# A minibinder against a DUF222 protein

The target was a DUF222 domain-containing protein from Geodermatophilaceae.

Target sequence: MLFEPRAADLDPVDLESALLRTAVGDYTAEAAILLLANAGHWLPALAAADLIAVESDEDPTAPPTGEVPGVGWAAITWTDLDAALRASRIEGSSGQLRILRAAASIADGQPLDLGDVASGLDRRHLQLLLAAISHAGGSHEHRDIDSDGFPSDPLPPLAPWPPRD

Starting binder, 84 residues: GYLRVYIEVDPGTGLSEEEARELADELVARNPESKFLQPDDEVLIVFDGENGTIDLYIRRGDLIKRVVVRIEDYKRLLRYLRRR

Predicted complex (target, then binder):
């Protein structure tokens, strides 16, 4: 019988990796995860509030090998955020809440007052939001078409992610 | 116009035609732009045996957007999604 982990039991690197793995092929989901990871606070808070569903990567049909299990899968339950906020199961500063709302808008299509968000963020959070929008649009994989009809090398992202830390 | 989708599968991938089409259909459905594809867009999906990847190229005019995933990662994702 395999024991399914909780998101709160994963260390932060493994949690982020599981979230990004589940977002594969989906730039809006990727952008939202990277926004939360770069801003900090939210991924641990969501995990502690059971707002991140996780599943282990172990294949129960395979024979035991002694190998280290692979990265699991994880998904934020975006539709539960409002209830969690009303119940104070998650909390944040006004800037942190603006980042959370932006991530939910990018990944889940929740409505966002962009003027309020942009004007209320400090410089670092605004930079992260711009990078997230740029990533969600796939700007890091935009390409021109060369004279032979083939895609060029990737164009620079419109707003790159800044270094972490 | 109308949407055009082309699929290229390297023999080295080991994928059957049915497997490749299922993966391609799901990749298009999960790509956010697939919900808003325009007439006259062209979509090329390449299953690359050397790199083990699926490349989705969405062409609109003079600009191409590429989405790339590893075949084995995407197969495992689809199994995970079906279990939910």
């Amino acid at each position: 019988m395999l024991f399914e982990p909780r998101a709160a039991d994963l260390d932060p690197v493994d949690l982020e990796s599981a979230l990004l793995r589940t977002a594969v092929g989906d730039y809006t989901a990727e952008a939202a995860i990277l926004l939360l990871a770069n801003a900090g606070h939210w991924l641990p808070a969501l995990a502690a509030a059971d707002l991140i569903a996780v599943e282990s990567d172990e294949d129960p049909t395979a024979p035991p090998t002694g190998e280290v299990p692979g990265v699991g899968w994880a998904a934020i339950t975006w539709t539960d955020l409002d209830a969690a906020l009303r119940a104070s199961r998650i909390e944040g500063s006004s800037g942190q809440l603006r980042i959370l709302r932006a991530a939910a808008s990018i990944a889940d299509g929740q409505p966002l007052d962009l003027g309020d968000v942009a004007s209320g963020l400090d410089r670092r959070h605004l930079q992260l939001l711009l990078a997230a929008i740029s990533h969600a649009g796939g700007s890091h994989e935009h390409r021109d078409i060369d004279s032979d009809g083939f895609p060029s090398d990737p164009l620079p992202p419109l707003a790159p992610w800044p270094p972490r830390d | 116009g109308y949407l055009r989708v082309y699929i290229e599968v390297d023999p080295g991938t080991g994928l059957s035609e049915e497997e490749a089409r299922e993966l391609a259909d799901e990749l298009v459905a999960r790509n956010p732009e697939s919900k808003f594809l325009q007439p006259d867009d062209e979509v090329l999906i390449v299953f690359d045996g050397e790199n083990g990847t699926i490349d989705l190229y969405i062409r609109r005019g003079d600009l191409i957007k590429r989405v790339v995933v590893r075949i084995e990662d995407y197969k495992r994702l689809l199994r995970y999604l079906r279990r939910r």

The target's site comprised a helix-and-loop segment from R21 to T28, a mostly loop stretch from A136 to I145 with nearby P151, and a patch around E55 and W73. The binder's fourth strand paired with the backbone of target E141 and R143, its first helix met the R21–T28 segment, and its second helix reached W73. All structures and outcomes here were computed rather than measured, so every effect on binding is a prediction.

## The pairing strand and the helices

The first variant combined I64E and R83N. Binder I64 had shared a backbone hydrogen bond with target R143 and rested against I145 and P151, while binder R83 formed a salt bridge with target E55. Predicted affinity fell sharply, and the binder could not be placed reliably. A carboxylate against two nonpolar residues was a plausible cause, though the changes were not separated.

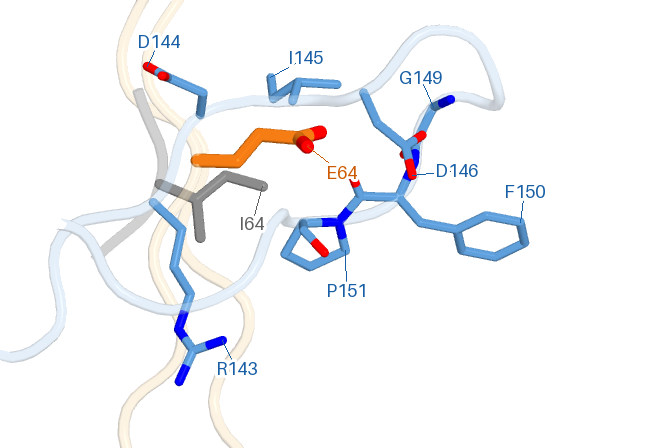
I64E laid onto the earlier pose near target R143, I145 and P151, with the old side chain gray, the new one orange and target residues blue. Dashes in these pictures mark polar contacts in a single prediction; the text goes by what most predictions agree on, which may be fewer bonds.

Next came R30I with V67F. Binder R30 had hydrogen-bonded to the backbone of target T22 and V24, and binder V67 lay against target G25 and Y27. The pair was predicted to be very damaging, and the binding geometry was again uncertain. Phenylalanine may have crowded the strand, or isoleucine may have suited its polar surroundings poorly.

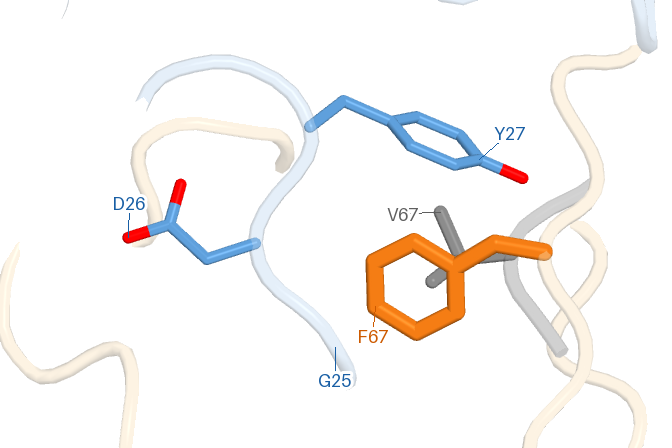
V67F beside target G25, D26 and Y27.

R83S alone replaced the second-helix arginine that bridged to target E55. Predicted affinity was essentially unchanged, and the starting design remained the running best. Serine only grazed E55, so the bridge seemed dispensable, which pointed toward I64E as the first variant's problem.

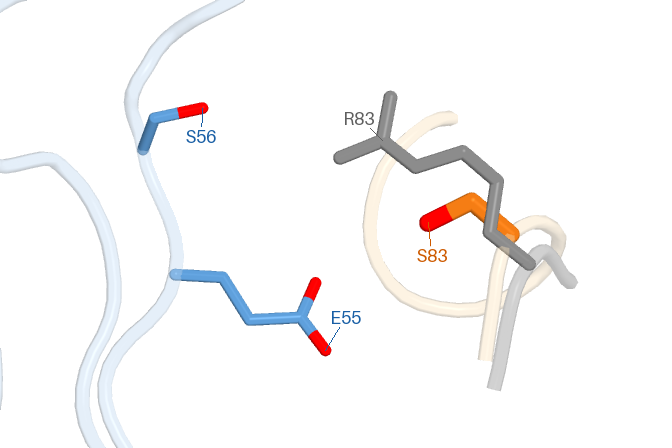
R83S near target E55 and S56.

R66D reversed a charge on the pairing strand. Binder R66 had made backbone hydrogen bonds to target Y27 and E141 and a salt bridge to E141, while lying near positively charged R143. Predicted affinity rose greatly, making this the running best. Aspartate kept both backbone bonds and bridged to R143, although it now lay near the like charge of E141. Binder V68 and R83 gained hydrogen bonds to target Y27 and S56, while binder K65 lost one to target G137. A short acidic side chain probably complemented R143 while letting the strand settle.

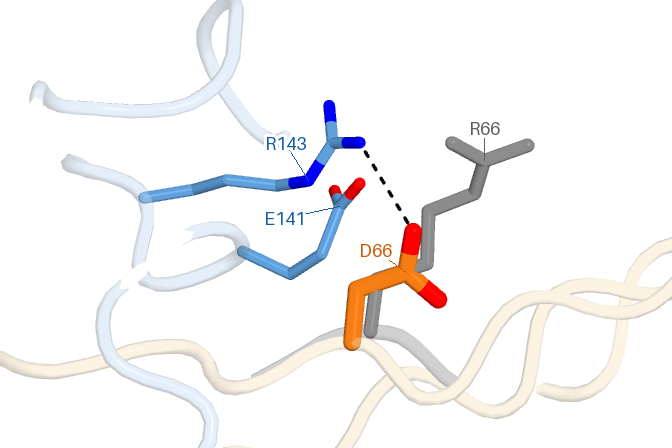
R66D with target E141 and R143.

## The loop after the first helix and the sheet

On the R66D background, F36M was paired with L63I. Binder F36, in a loop, had no persistent target contact, and binder L63 leaned on target H142. The variant was predicted to destabilize the complex severely. I63 retained H142 and M36 reached target G25, but among other shifts, binder V67 lost G25 and V68 lost its bond to target Y27. Methionine may have intruded on the strand's seating.

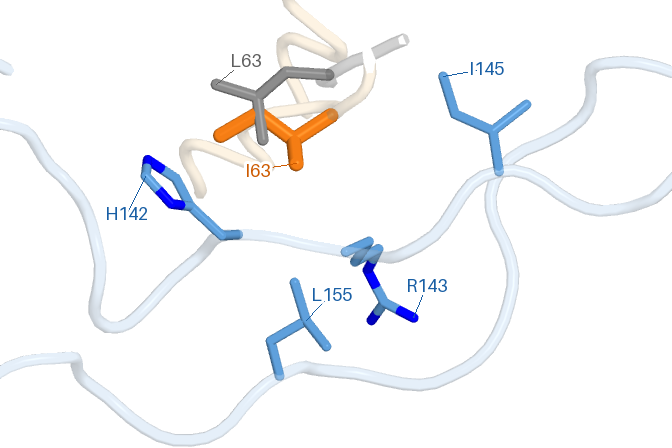
L63I near target H142, R143 and I145.

Another variant joined F36M to R70Y on the fourth strand, where neither original residue had consistently touched the target. Predicted affinity was much lower. M36 again met target G25, Y70 found no steady partner, and the strand lost backbone bonds to target E141 and Y27, though binder D73 gained a salt bridge to target R21. F36M was the common suspect, but was never tested alone.

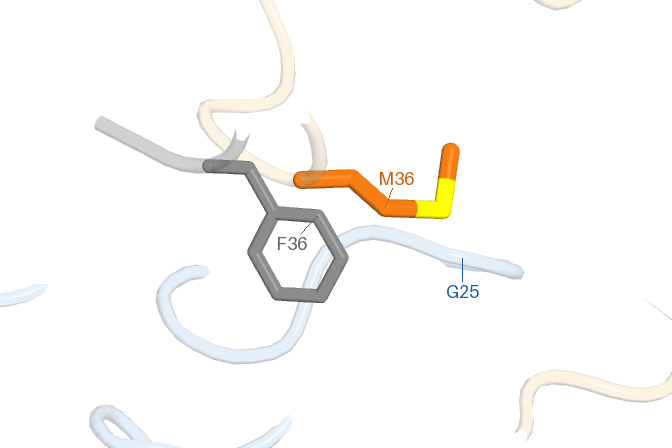
F36M near target G25, with the old binder laid onto the new pose.

G52D changed a third-strand glycine that had no lasting contact with the target. It was predicted to be highly damaging. Aspartate made no lasting contact either, so the interface offered no explanation; perhaps the binder's fold needed glycine there.

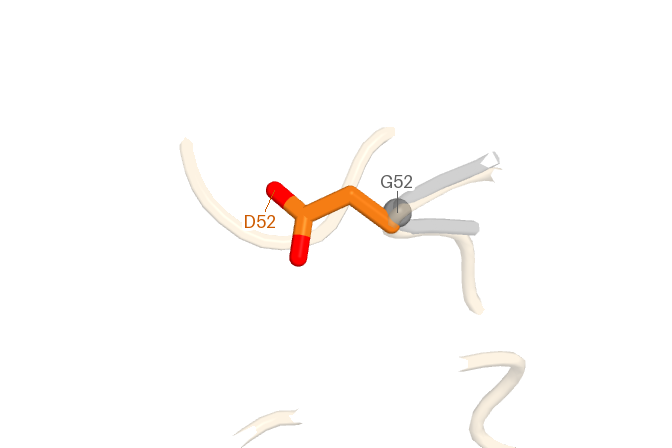
G52D, with no target residue close enough to draw.

D66E added one methylene to the binder aspartate that bridged to target R143. Predicted affinity fell steeply, and no trustworthy placement emerged. Since the charge was conserved, side-chain length and geometry probably mattered as well.

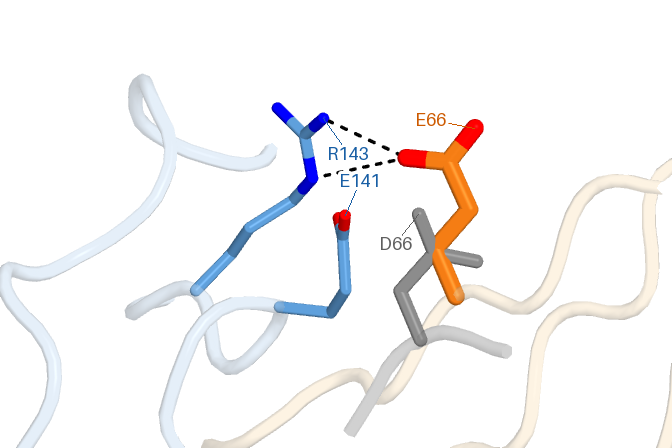
D66E beside target E141 and R143.

F36K, at the loop position without a steady contact, came with Y57A, which removed a third-strand ring lying against target R143 and P151. The pair was predicted to be tolerated, with no real gain, and was not kept. K36 found no regular partner and A57 only brushed R143. A new backbone bond from binder D62 to target I145 may have helped offset the losses. The result also suggested that losing the F36 ring did not by itself explain the methionine variants.

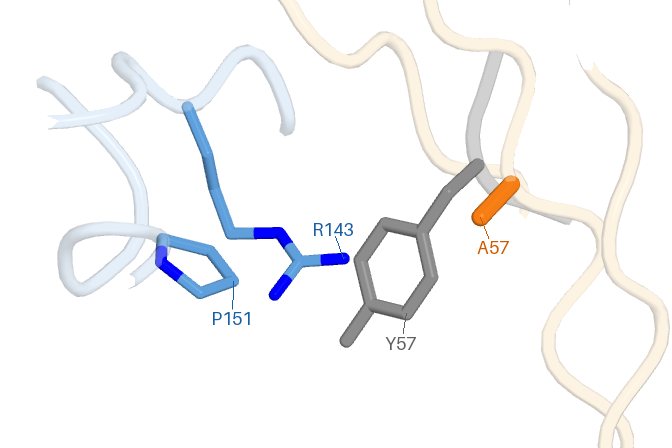
Y57A with target R143 and P151.

## The helical faces

P32L was then combined with L63I. In the running best, P32 of the binder's first helix had no stable target contact, while L63 touched target H142. Predicted affinity was much higher, and both changes joined R66D in the new running best. L32 made no stable contact and I63 kept H142, but binder L27 now met target G25, and binder F36 met target Y27 and G137. Replacing proline may have relaxed the helix and repositioned the following loop.

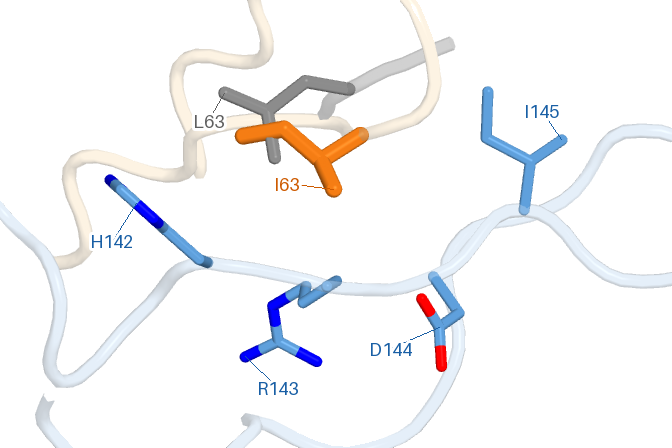
L63I alongside target H142, R143, D144 and I145.

L77Y enlarged a second-helix leucine nestled against target T22, V24 and W73. Predicted affinity held about level, and leucine stayed. Tyrosine kept V24 and W73 but lost T22, suggesting that this patch could accommodate a ring without rewarding it.

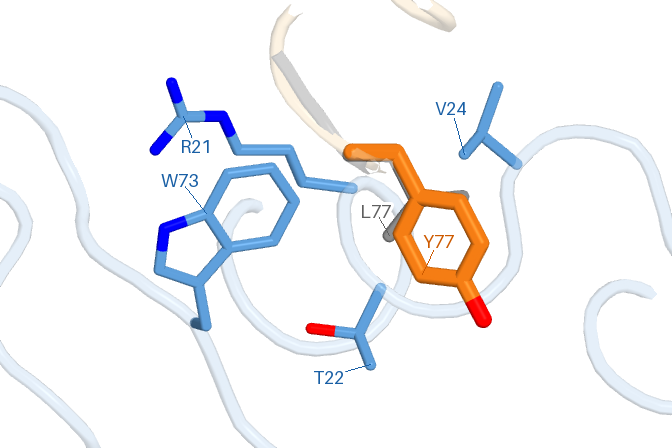
L77Y among target R21, T22, V24 and W73.

R30K replaced the binder arginine that bonded to the backbone of target T22 and V24 and touched G25 and D26. The change was predicted to be neutral and was not carried forward. Lysine kept only the D26 contact, so those hydrogen bonds appeared unnecessary, at least with a long cationic residue present.

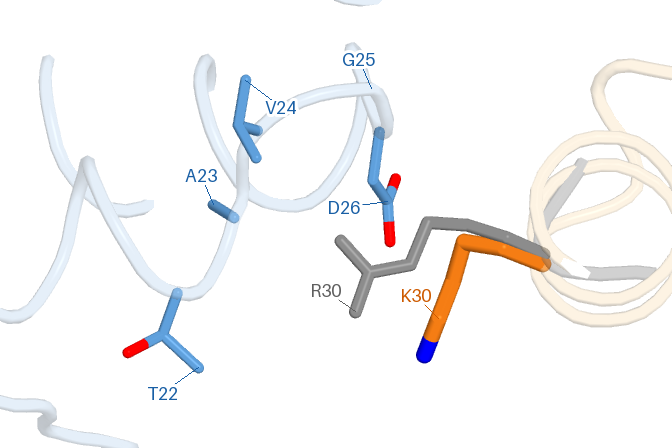
R30K beside target residues T22 through D26.

R79V altered a second-helix position with no sustained target contact. Predicted affinity scarcely moved, leaving the running best in place. Valine likewise engaged nothing, as expected of a peripheral position.

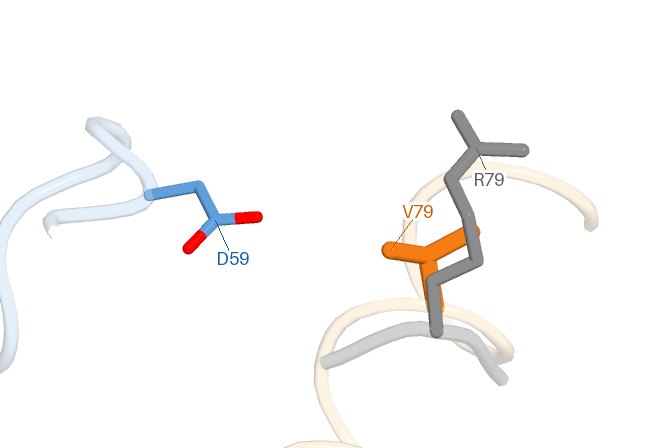
R79V near target D59.

## The entry to the pairing strand and the rim

I63L restored the binder's original leucine at the contact with target H142. Predicted affinity was about the same, and isoleucine was retained. Either residue touched H142, which indicated that P32L had supplied the earlier gain and strengthened the suspicion against F36M.

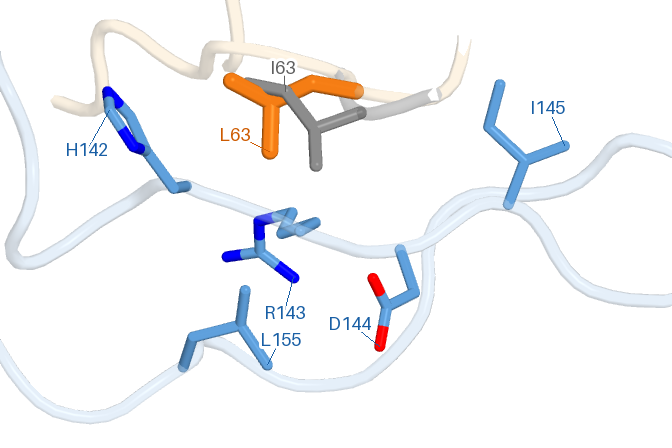
I63L near target H142, R143 and I145.

G61T added a side chain to a binder loop glycine that had skimmed target I145. This was predicted to destabilize the complex greatly. Threonine made no steady contact, and binder R30 lost target G25. Such small shifts explained little; the turn may have required a backbone conformation unfavorable to a β-branched residue.

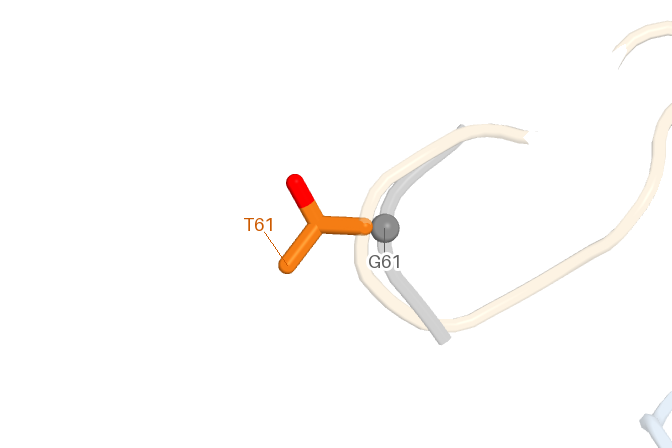
G61T, with no target residue near enough to show.

I64R placed a positive charge where binder isoleucine had paired with the backbone of target R143 and lain against I145 and P151. Predicted affinity was far lower. Arginine still touched I145 and bonded to the backbone of target G149, but lost P151 and the R143 pairing. Together with the I64E variant, this suggested that the position needed a compact nonpolar side chain.

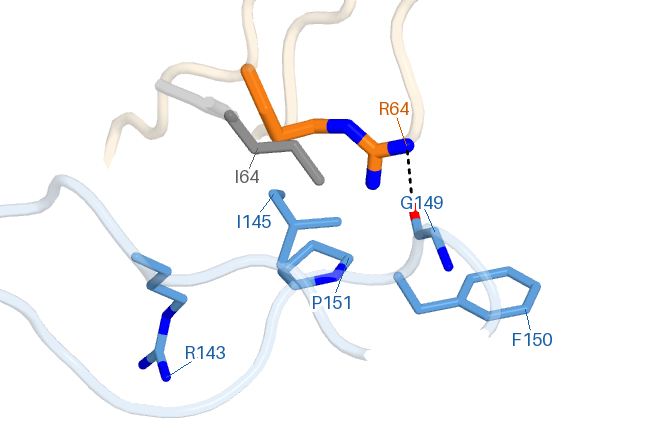
I64R among target R143, I145, G149 and P151.

L27H was combined with R83S. Binder L27 had rested on target G25, while binder R83 only glanced off target D57 and D59. The pair was predicted to be tolerated without benefit and was not adopted. Histidine made marginal contact with G25, serine had no steady partner, and binder R30 lost target G25 and D26. These contacts apparently contributed little.

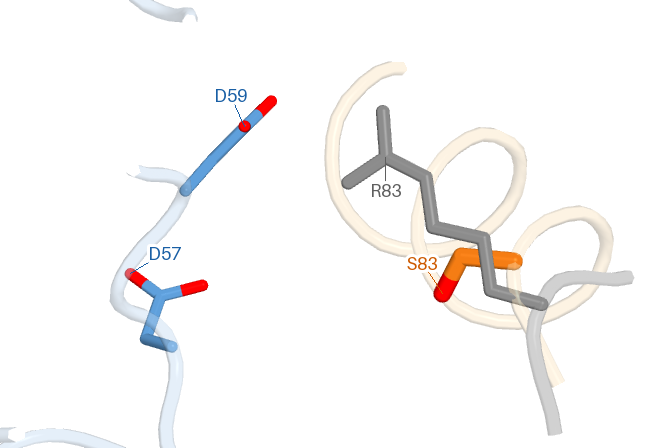
R83S near target D57 and D59.

## The interface as a whole

The best design carried P32L, L63I and R66D, with a confidently modeled interface and far higher predicted affinity than the start.

Final sequence: GYLRVYIEVDPGTGLSEEEARELADELVARNLESKFLQPDDEVLIVFDGENGTIDLYIRRGDIIKDVVVRIEDYKRLLRYLRRR

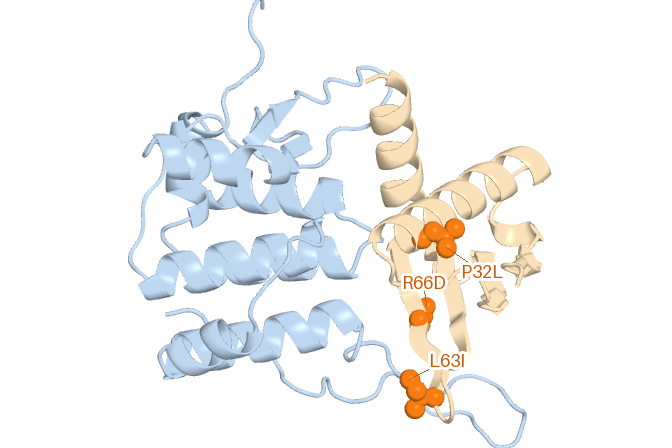
The final complex, with the target pale blue, the binder pale orange and the side chains changed by P32L, L63I and R66D as orange spheres.

The predictions favored a binder strand hydrogen-bonded through its backbone to target Y27, E141 and R143. Its key side chains were a short acid at 66, facing target R143, and a compact hydrophobe at 64, against target I145 and P151. Leucine or isoleucine served at binder position 63, leucine or tyrosine at 77, and arginine or lysine at 30. Leucine was preferred to proline at 32, apparently through an indirect effect, while 79 and 83 did not need arginine.

The predictions argued against charge at binder position 64, longer side chains at 66, and the replacements tried for G52 and G61, even though those glycines hardly met the target. Methionine at 36, isoleucine at 30 and phenylalanine at 67 also warranted caution, although each was seen only alongside another change.